Tuning a minibinder against a CoA-binding domain

The starting design was a 63-residue helical minibinder with no reliably modelled position on its target, a CoA-binding domain-containing protein. The structures and binding outcomes here are all predictions, with no measured affinities behind them.

Target sequence: MIERVVRGMRTVAVVGASASPDRPSHQVARYLLDRGVDVVAVNPNLDELFGRPAYPTLLALPGPVDVVDVFRRPEAVPTIAEQAVALGAGALWLQFGVISEEGARIAAEGGLDVVVDRCLKVEHALLR

Starting binder sequence: NEVMSEEDFEEQMDMMFEMLNLIEARDFERAKKVLNKFRSKFPDSEVITKITFQEIEEVLQQH

A model of the two together, with the target as the first chain:
Amino acid sequence: MIERVVRGMRTVAVVGASASPDRPSHQVARYLLDRGVDVVAVNPNLDELFGRPAYPTLLALPGPVDVVDVFRRPEAVPTIAEQAVALGAGALWLQFGVISEEGARIAAEGGLDVVVDRCLKVEHALLR
Amino acid sequence: NEVMSEEDFEEQMDMMFEMLNLIEARDFERAKKVLNKFRSKFPDSEVITKITFQEIEEVLQQH
């Protein structure tokens, strides 16, 4: 599953994206963008990231994405999972420490691939 | 507490990524210091029981 998701990801929504260079969500987003992935930032407190528009929620995105990559506290994940299903995303990716059984269940029942407690950057680097 | 604050969660995530970045740079001594600080500051964190955290500990024990 992880390999399929990583190899197939052309557009990734980073939920909890940050403009602060020392934050993990910023570093992962930058890594993916540098590797030719179309990165979309989702954070209600951002207007843009890396010169590209940011969006307040997944529902505000102009279209579906391959991966919804989550850097939010676990309690926020069930709502994000519902939005990812409604958006028609391919996968819900919960980053290191982001663990929500309810959110994972919602996404899986909605037909998404689900990865929990892994880093998209790390897995991409392992596959090249 | 019943619900972890966003700030506490962000700090835990920041420290995990710091450990992983230091491991990638082969700075295992600094990574071990961050691990010890994490365990001291967040002794009851669910993160400590998860596979990724256990993998970090395994690597650092080997170095």
């Amino acid at each position: 599953m992880i390999e399929r998701v990583v190899r197939g990801m052309r557009t990734v929504a980073v939920v909890g994206a940050s403009a602060s260079p020392d934050r993990p969500s910023h570093q992962v987003a930058r890594y993916l963008l540098d590797r030719g992935v179309d990165v979309v930032a989702v954070n209600p407190n951002l207007d843009e990231l890396f010169g590209r528009p940011a969006y307040p929620t997944l529902l505000a995105l102009p279209g579906p994405v391959d991966v919804v990559d989550v850097f939010r506290r676990p309690e926020a994940v069930p709502t994000i999972a519902e939005q990812a299903v409604a958006l028609g995303a391919g996968a819900l990716w919960l980053q290191f420490g982001v663990i929500s059984e309810e959110g994972a269940r919602i996404a899986a029942e909605g037909g998404l691939d689900v990865v929990v407690d892994r880093c998209l950057k790390v897995e991409h680097a392992l596959l090249r | 507490n019943e619900v972890m604050s966003e700030e506490d969660f962000e700090e835990q995530m920041d420290m995990m990524f710091e450990m992983l970045n230091l491991i990638e740079a082969r700075d295992f001594e600094r990574a071990k210091k961050v691990l010890n600080k994490f365990r001291s500051k967040f002794p009851d964190s669910e993160v400590i029981t998860k596979i990724t955290f256990q993998e970090i500990e395994e690597v650092l024990q080997q170095h």

Each design was compared with the current lead, the best so far, and mutations carried forward only when a design took its place.

The first design, F9->I + K50->E, changed the binder's helix 1 and a loop, neither with dependable contacts. The pair was predicted to diminish binding. The pose stayed uncertain, and neither mutation can be singled out.

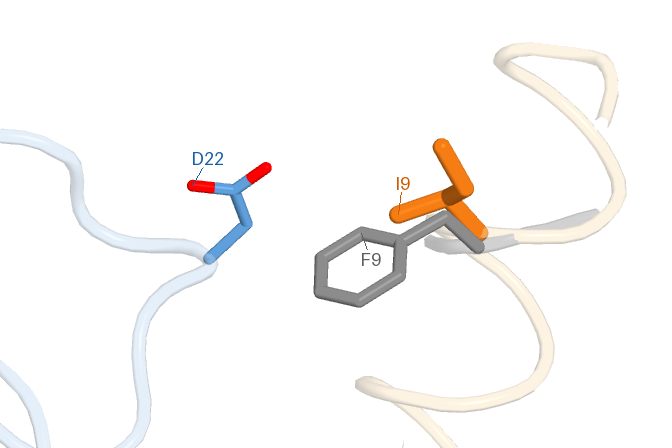
F9->I near target D22, with the old binder overlaid on the new pose, the old side chain gray, the new one orange and target residues blue. These views use one predicted model apiece and draw its polar contacts as dashes; the discussion ignores those that don't recur across predictions.

K50->L put a hydrophobic side chain at that same unplaced loop position. Predicted binding was essentially unchanged, and the binder still had no settled pose.

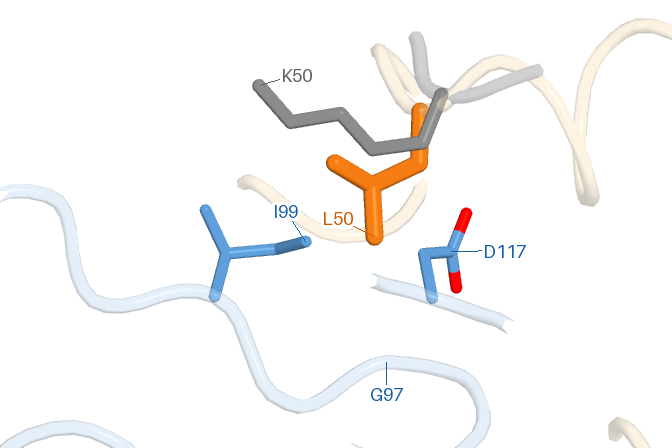
K50->L with target G97, I99 and D117.

L20->Q swapped a helix 1 leucine, also without dependable contacts, for a polar amide. This was predicted to boost binding greatly, and the design became the current lead. A pose emerged with Q20 against target F96 and V122. Glutamine may suit the edge of this hydrophobic patch, resting its carbons there while its tip stays in water.

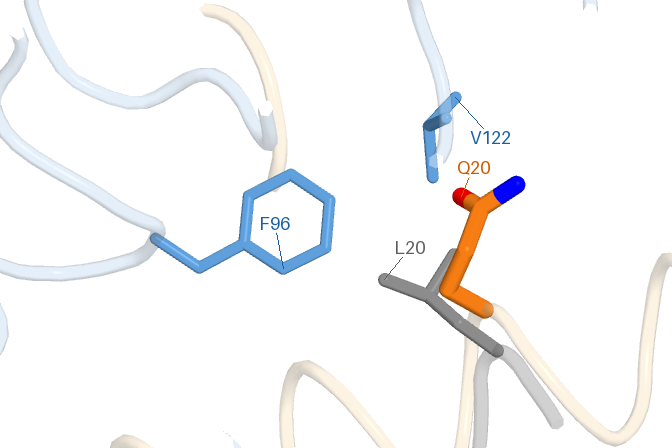
L20->Q with target F96 and V122.

E10->D + V47->T altered a helix 1 glutamate touching target R23 and a loop valine touching target G97. Together they were predicted to diminish binding sharply. D10 formed a salt bridge with R23, but T47 had no stable contact. Losing the valine's nonpolar fit may have hurt, though the mutations were not separated.

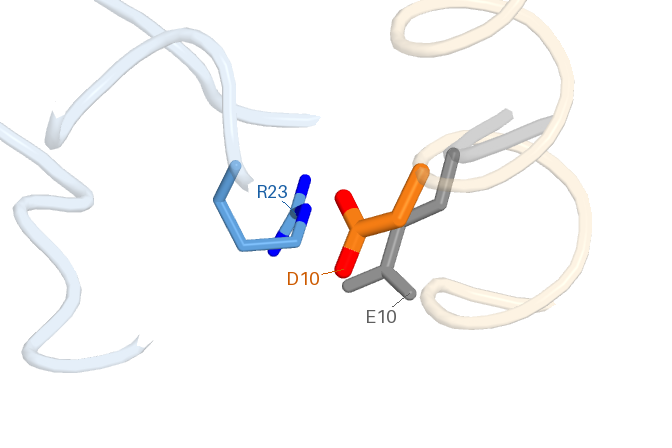
E10->D with target R23.

I56->K added charge at a helix 3 position with no lasting target contact. The prediction was diminished binding. K56 only grazed target F96, while binder I51 and T52 lost interactions with target R118, suggesting that the lysine unsettled this part of the helix.

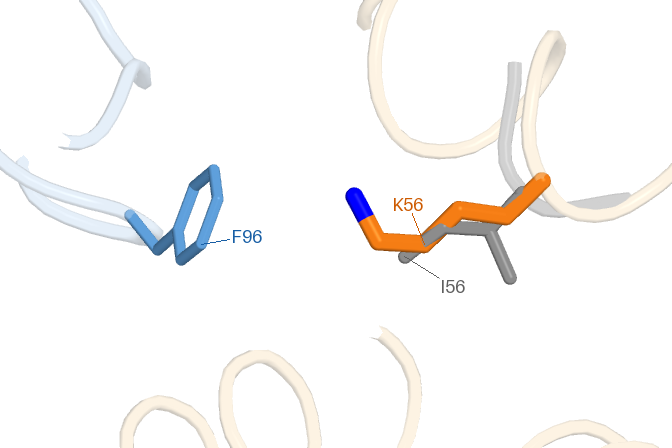
I56->K with target F96.

M4->V replaced a loop methionine whose backbone hydrogen-bonded to target R73. Predicted binding diminished steeply. V4 lost steady contact, and binder I51 left target R118, perhaps reflecting a shift of the whole binder.

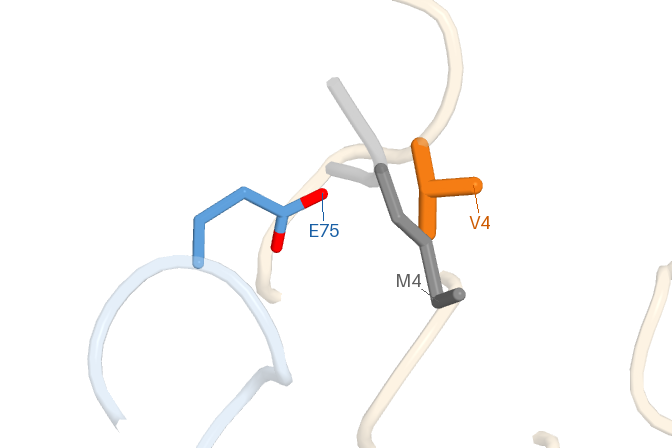
M4->V with target E75.

Q20->I changed the glutamine lying against target F96 and V122. It was predicted to diminish binding severely. The pose became unreliable again, so a branched hydrophobic residue seemed a poor substitute, however greasy its neighbors.

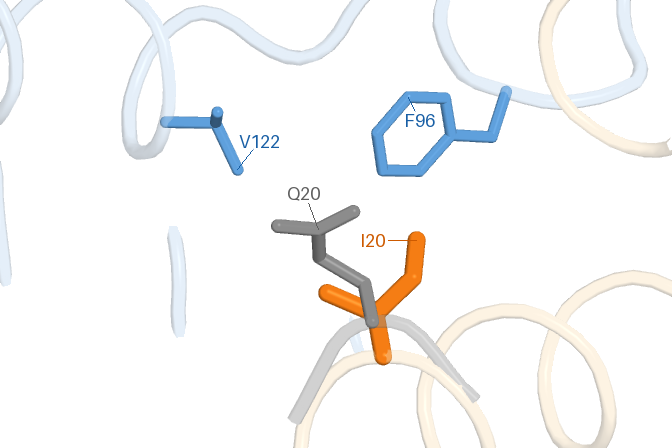
Q20->I with target F96 and V122.

K50->I replaced the loop lysine, which now rested on target I99. A large drop in binding was predicted. With no trustworthy pose, contacts cannot explain it, though a rigid, branched residue might have restricted the loop.

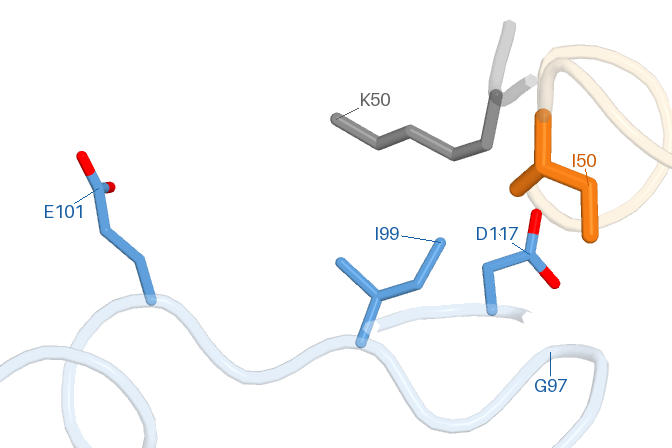
K50->I with target G97, I99, E101 and D117.

M4->V + E10->D revisited the residues contacting target R73 and R23, respectively. The combination was predicted to diminish binding greatly. Yet V4 kept the backbone hydrogen bond and D10 gained a salt bridge to R23, so the contacts leave the loss unexplained.

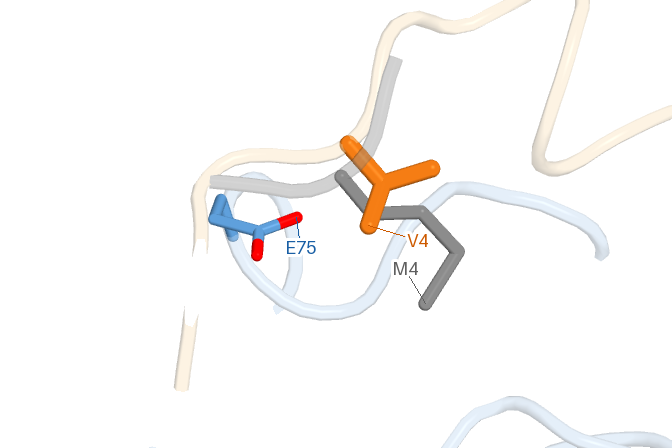
M4->V with target E75.

V3->P + K50->G changed loop residues touching target E75 and I99, respectively. These were predicted to boost binding, and both entered the current lead. P3 stayed against E75, G50 only brushed target I99 and D117, and binder E6 and E10 gained salt bridges to target R72 and R23. Proline may have steadied one loop, or glycine freed the other, but neither can claim the credit alone.

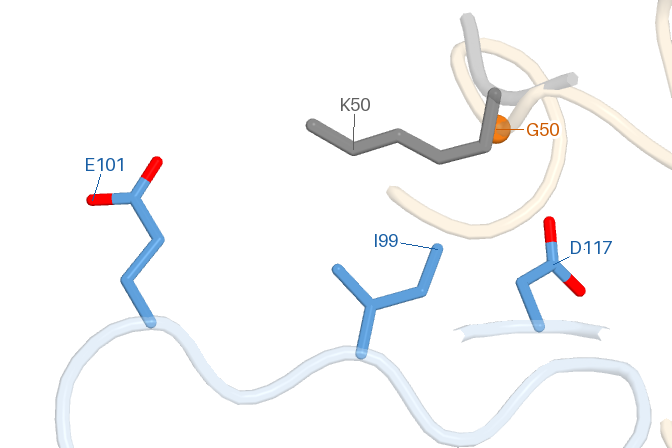
K50->G with target I99, E101 and D117.

Q20->L restored the original leucine where glutamine met target F96 and V122. The reversal was predicted to diminish binding heavily. L20 kept F96 but lost V122, and binder I51 lost target R118. As with isoleucine, a branched, wholly nonpolar side chain apparently fitted this spot less well.

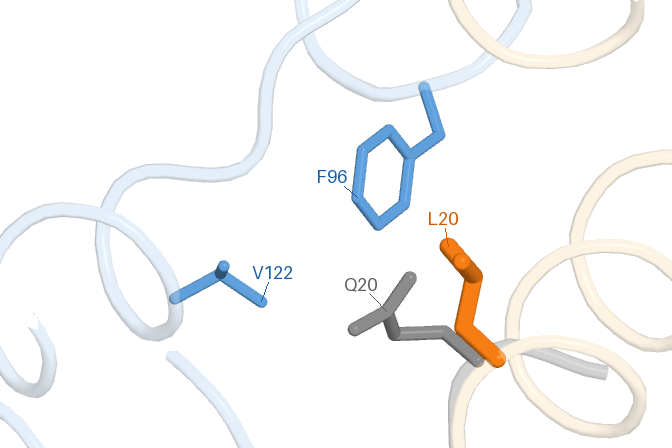
Q20->L with target F96 and V122.

M4->V was then tried on the current lead, where the methionine's backbone hydrogen-bonded to target E75. Predicted binding hardly moved. V4 lost that bond and only skimmed target R73 and E75. The cost of this mutation seemed to depend on context, possibly on the neighboring proline.

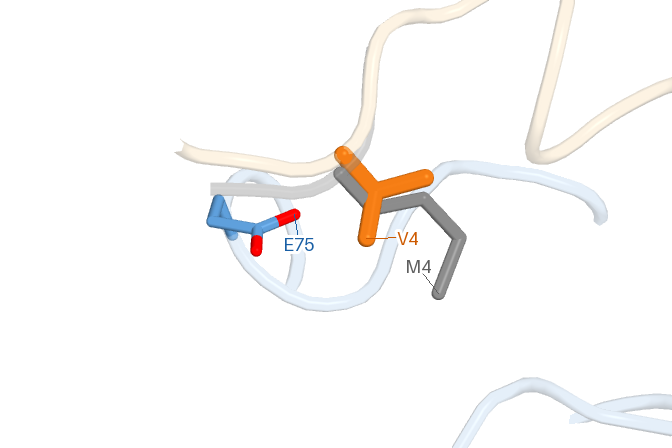
M4->V with target E75.

V47->Q placed a longer, polar residue where the loop valine met target G97. Binding was predicted to diminish substantially. Q47 found no stable partner, and binder M13, F17 and I51 lost contacts with target P24, V28 and D117, respectively. Since threonine had also lost G97, a compact nonpolar group probably fits best against this glycine.

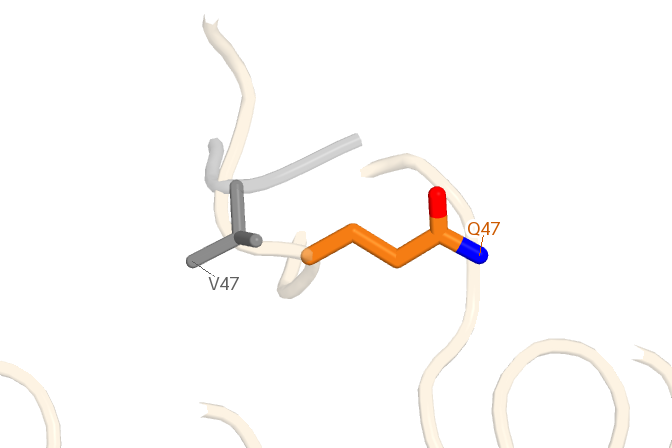
V47->Q, with the old binder overlaid on the new pose and no target residue near enough to draw.

T52->M replaced a helix 3 threonine that touched target F96 and hydrogen-bonded to target D117 and R118. The mutation was predicted to diminish binding. M52 kept the backbone bond to D117 and spread across target F96, D117, R118 and C119, but the other hydrogen bonds vanished and binder F17 left target V28. Its bulk may have pushed the binder out of position.

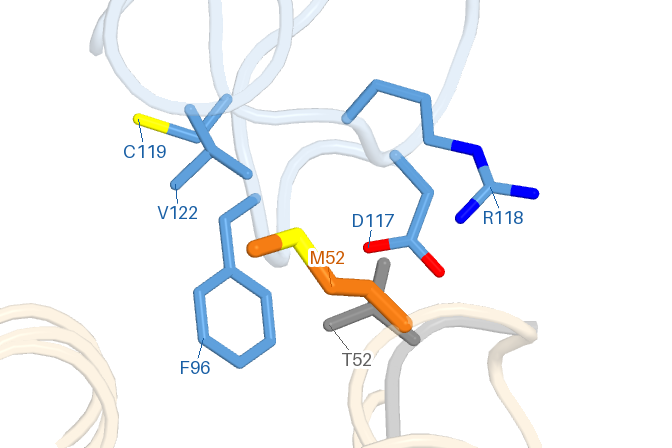
T52->M with target F96, D117, R118, C119 and V122.

F9->G removed a helix 1 ring nestled among target R72, R73, P74, G97 and V98. The modelled effect was greatly diminished binding. G9 retained only a faint contact with R73, and binder M13, F17 and Q20 each lost a partner. The ring probably anchored the helix, which glycine may also have loosened.

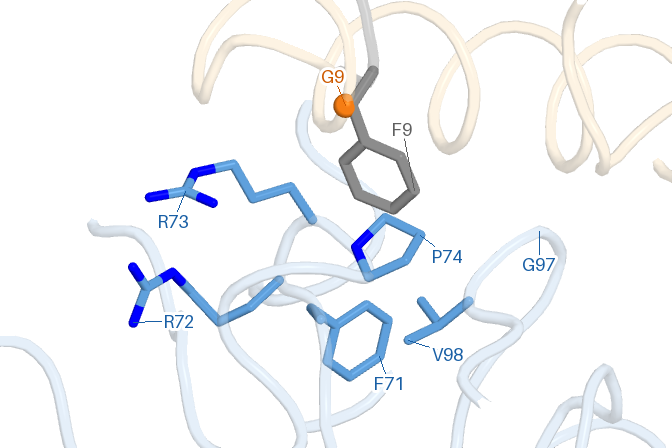
F9->G with target F71, R72, R73, P74, G97 and V98.

T52->A trimmed the threonine that touched target F96 and bonded to target D117 and R118. It was predicted to boost binding, and the design became the current lead. A52 lay against F96 and D117, keeping only the backbone bond to D117, while the salt bridges from binder E6 to target R72 and binder E10 to target R23 disappeared. Methionine had shed the same bonds, so small size likely made the difference, letting the backbone sit close.

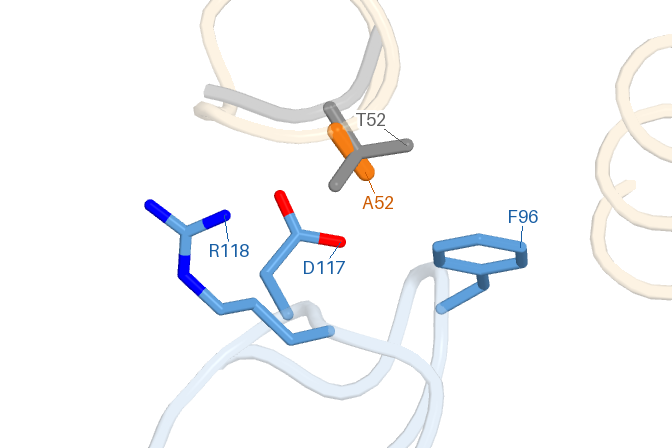
T52->A with target F96, D117 and R118.

F17->W enlarged a helix 1 ring surrounded by target P24, V28, F71, F96 and C119. This was predicted to diminish binding markedly. W17 gained a hydrogen bond to target Q27 and contact with target K121, but lost F71 and F96. Tryptophan was probably too large to sit between those aromatic rings.

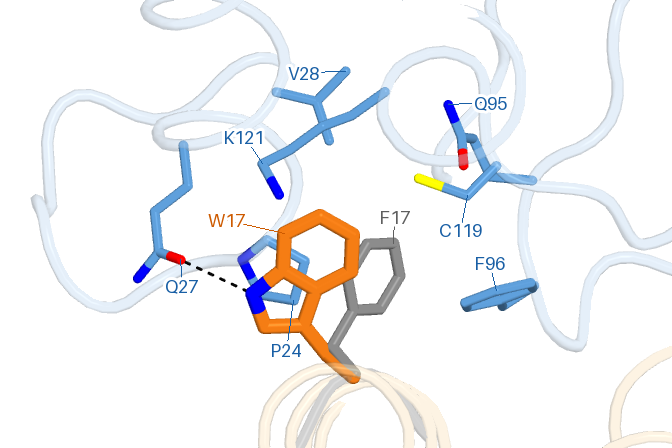
F17->W with target P24, Q27, V28, Q95, F96, C119 and K121.

The best design overall carried V3->P + L20->Q + K50->G + T52->A. It had a confidently modelled interface and was predicted to bind far better than the start.

Final binder sequence: NEPMSEEDFEEQMDMMFEMQNLIEARDFERAKKVLNKFRSKFPDSEVITGIAFQEIEEVLQQH

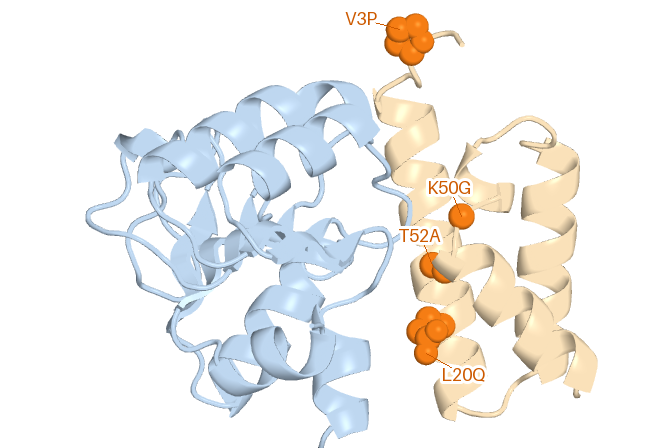
The final complex, with the target pale blue, the binder pale orange and side chains that differ from the start as orange spheres.

The predictions favor a binder whose helix 1 lays phenylalanines at positions 9 and 17 into the target: the first along the stretch from F71 to P74 and against V98, the second among P24, V28, F71, F96 and C119. Binder M13 and M16 extend that hydrophobic face. Position 20 favors glutamine beside target F96 and V122, position 47 valine against target G97, and position 52 a small residue whose backbone can bond to target D117. Proline at 3 and glycine at 50 are supported only as a pair.

Around that core, binder E6, D14, E24 and E55 formed modelled salt bridges with target R73, R23, K121 and R118, respectively, though extra salt bridges did not reliably bring gains. The predictions argue against glycine at 9, tryptophan at 17, leucine or isoleucine at 20, polar residues at 47, isoleucine at 50, methionine at 52 and lysine at 56. They favor side chains sized to their site over those that merely reach more of the target.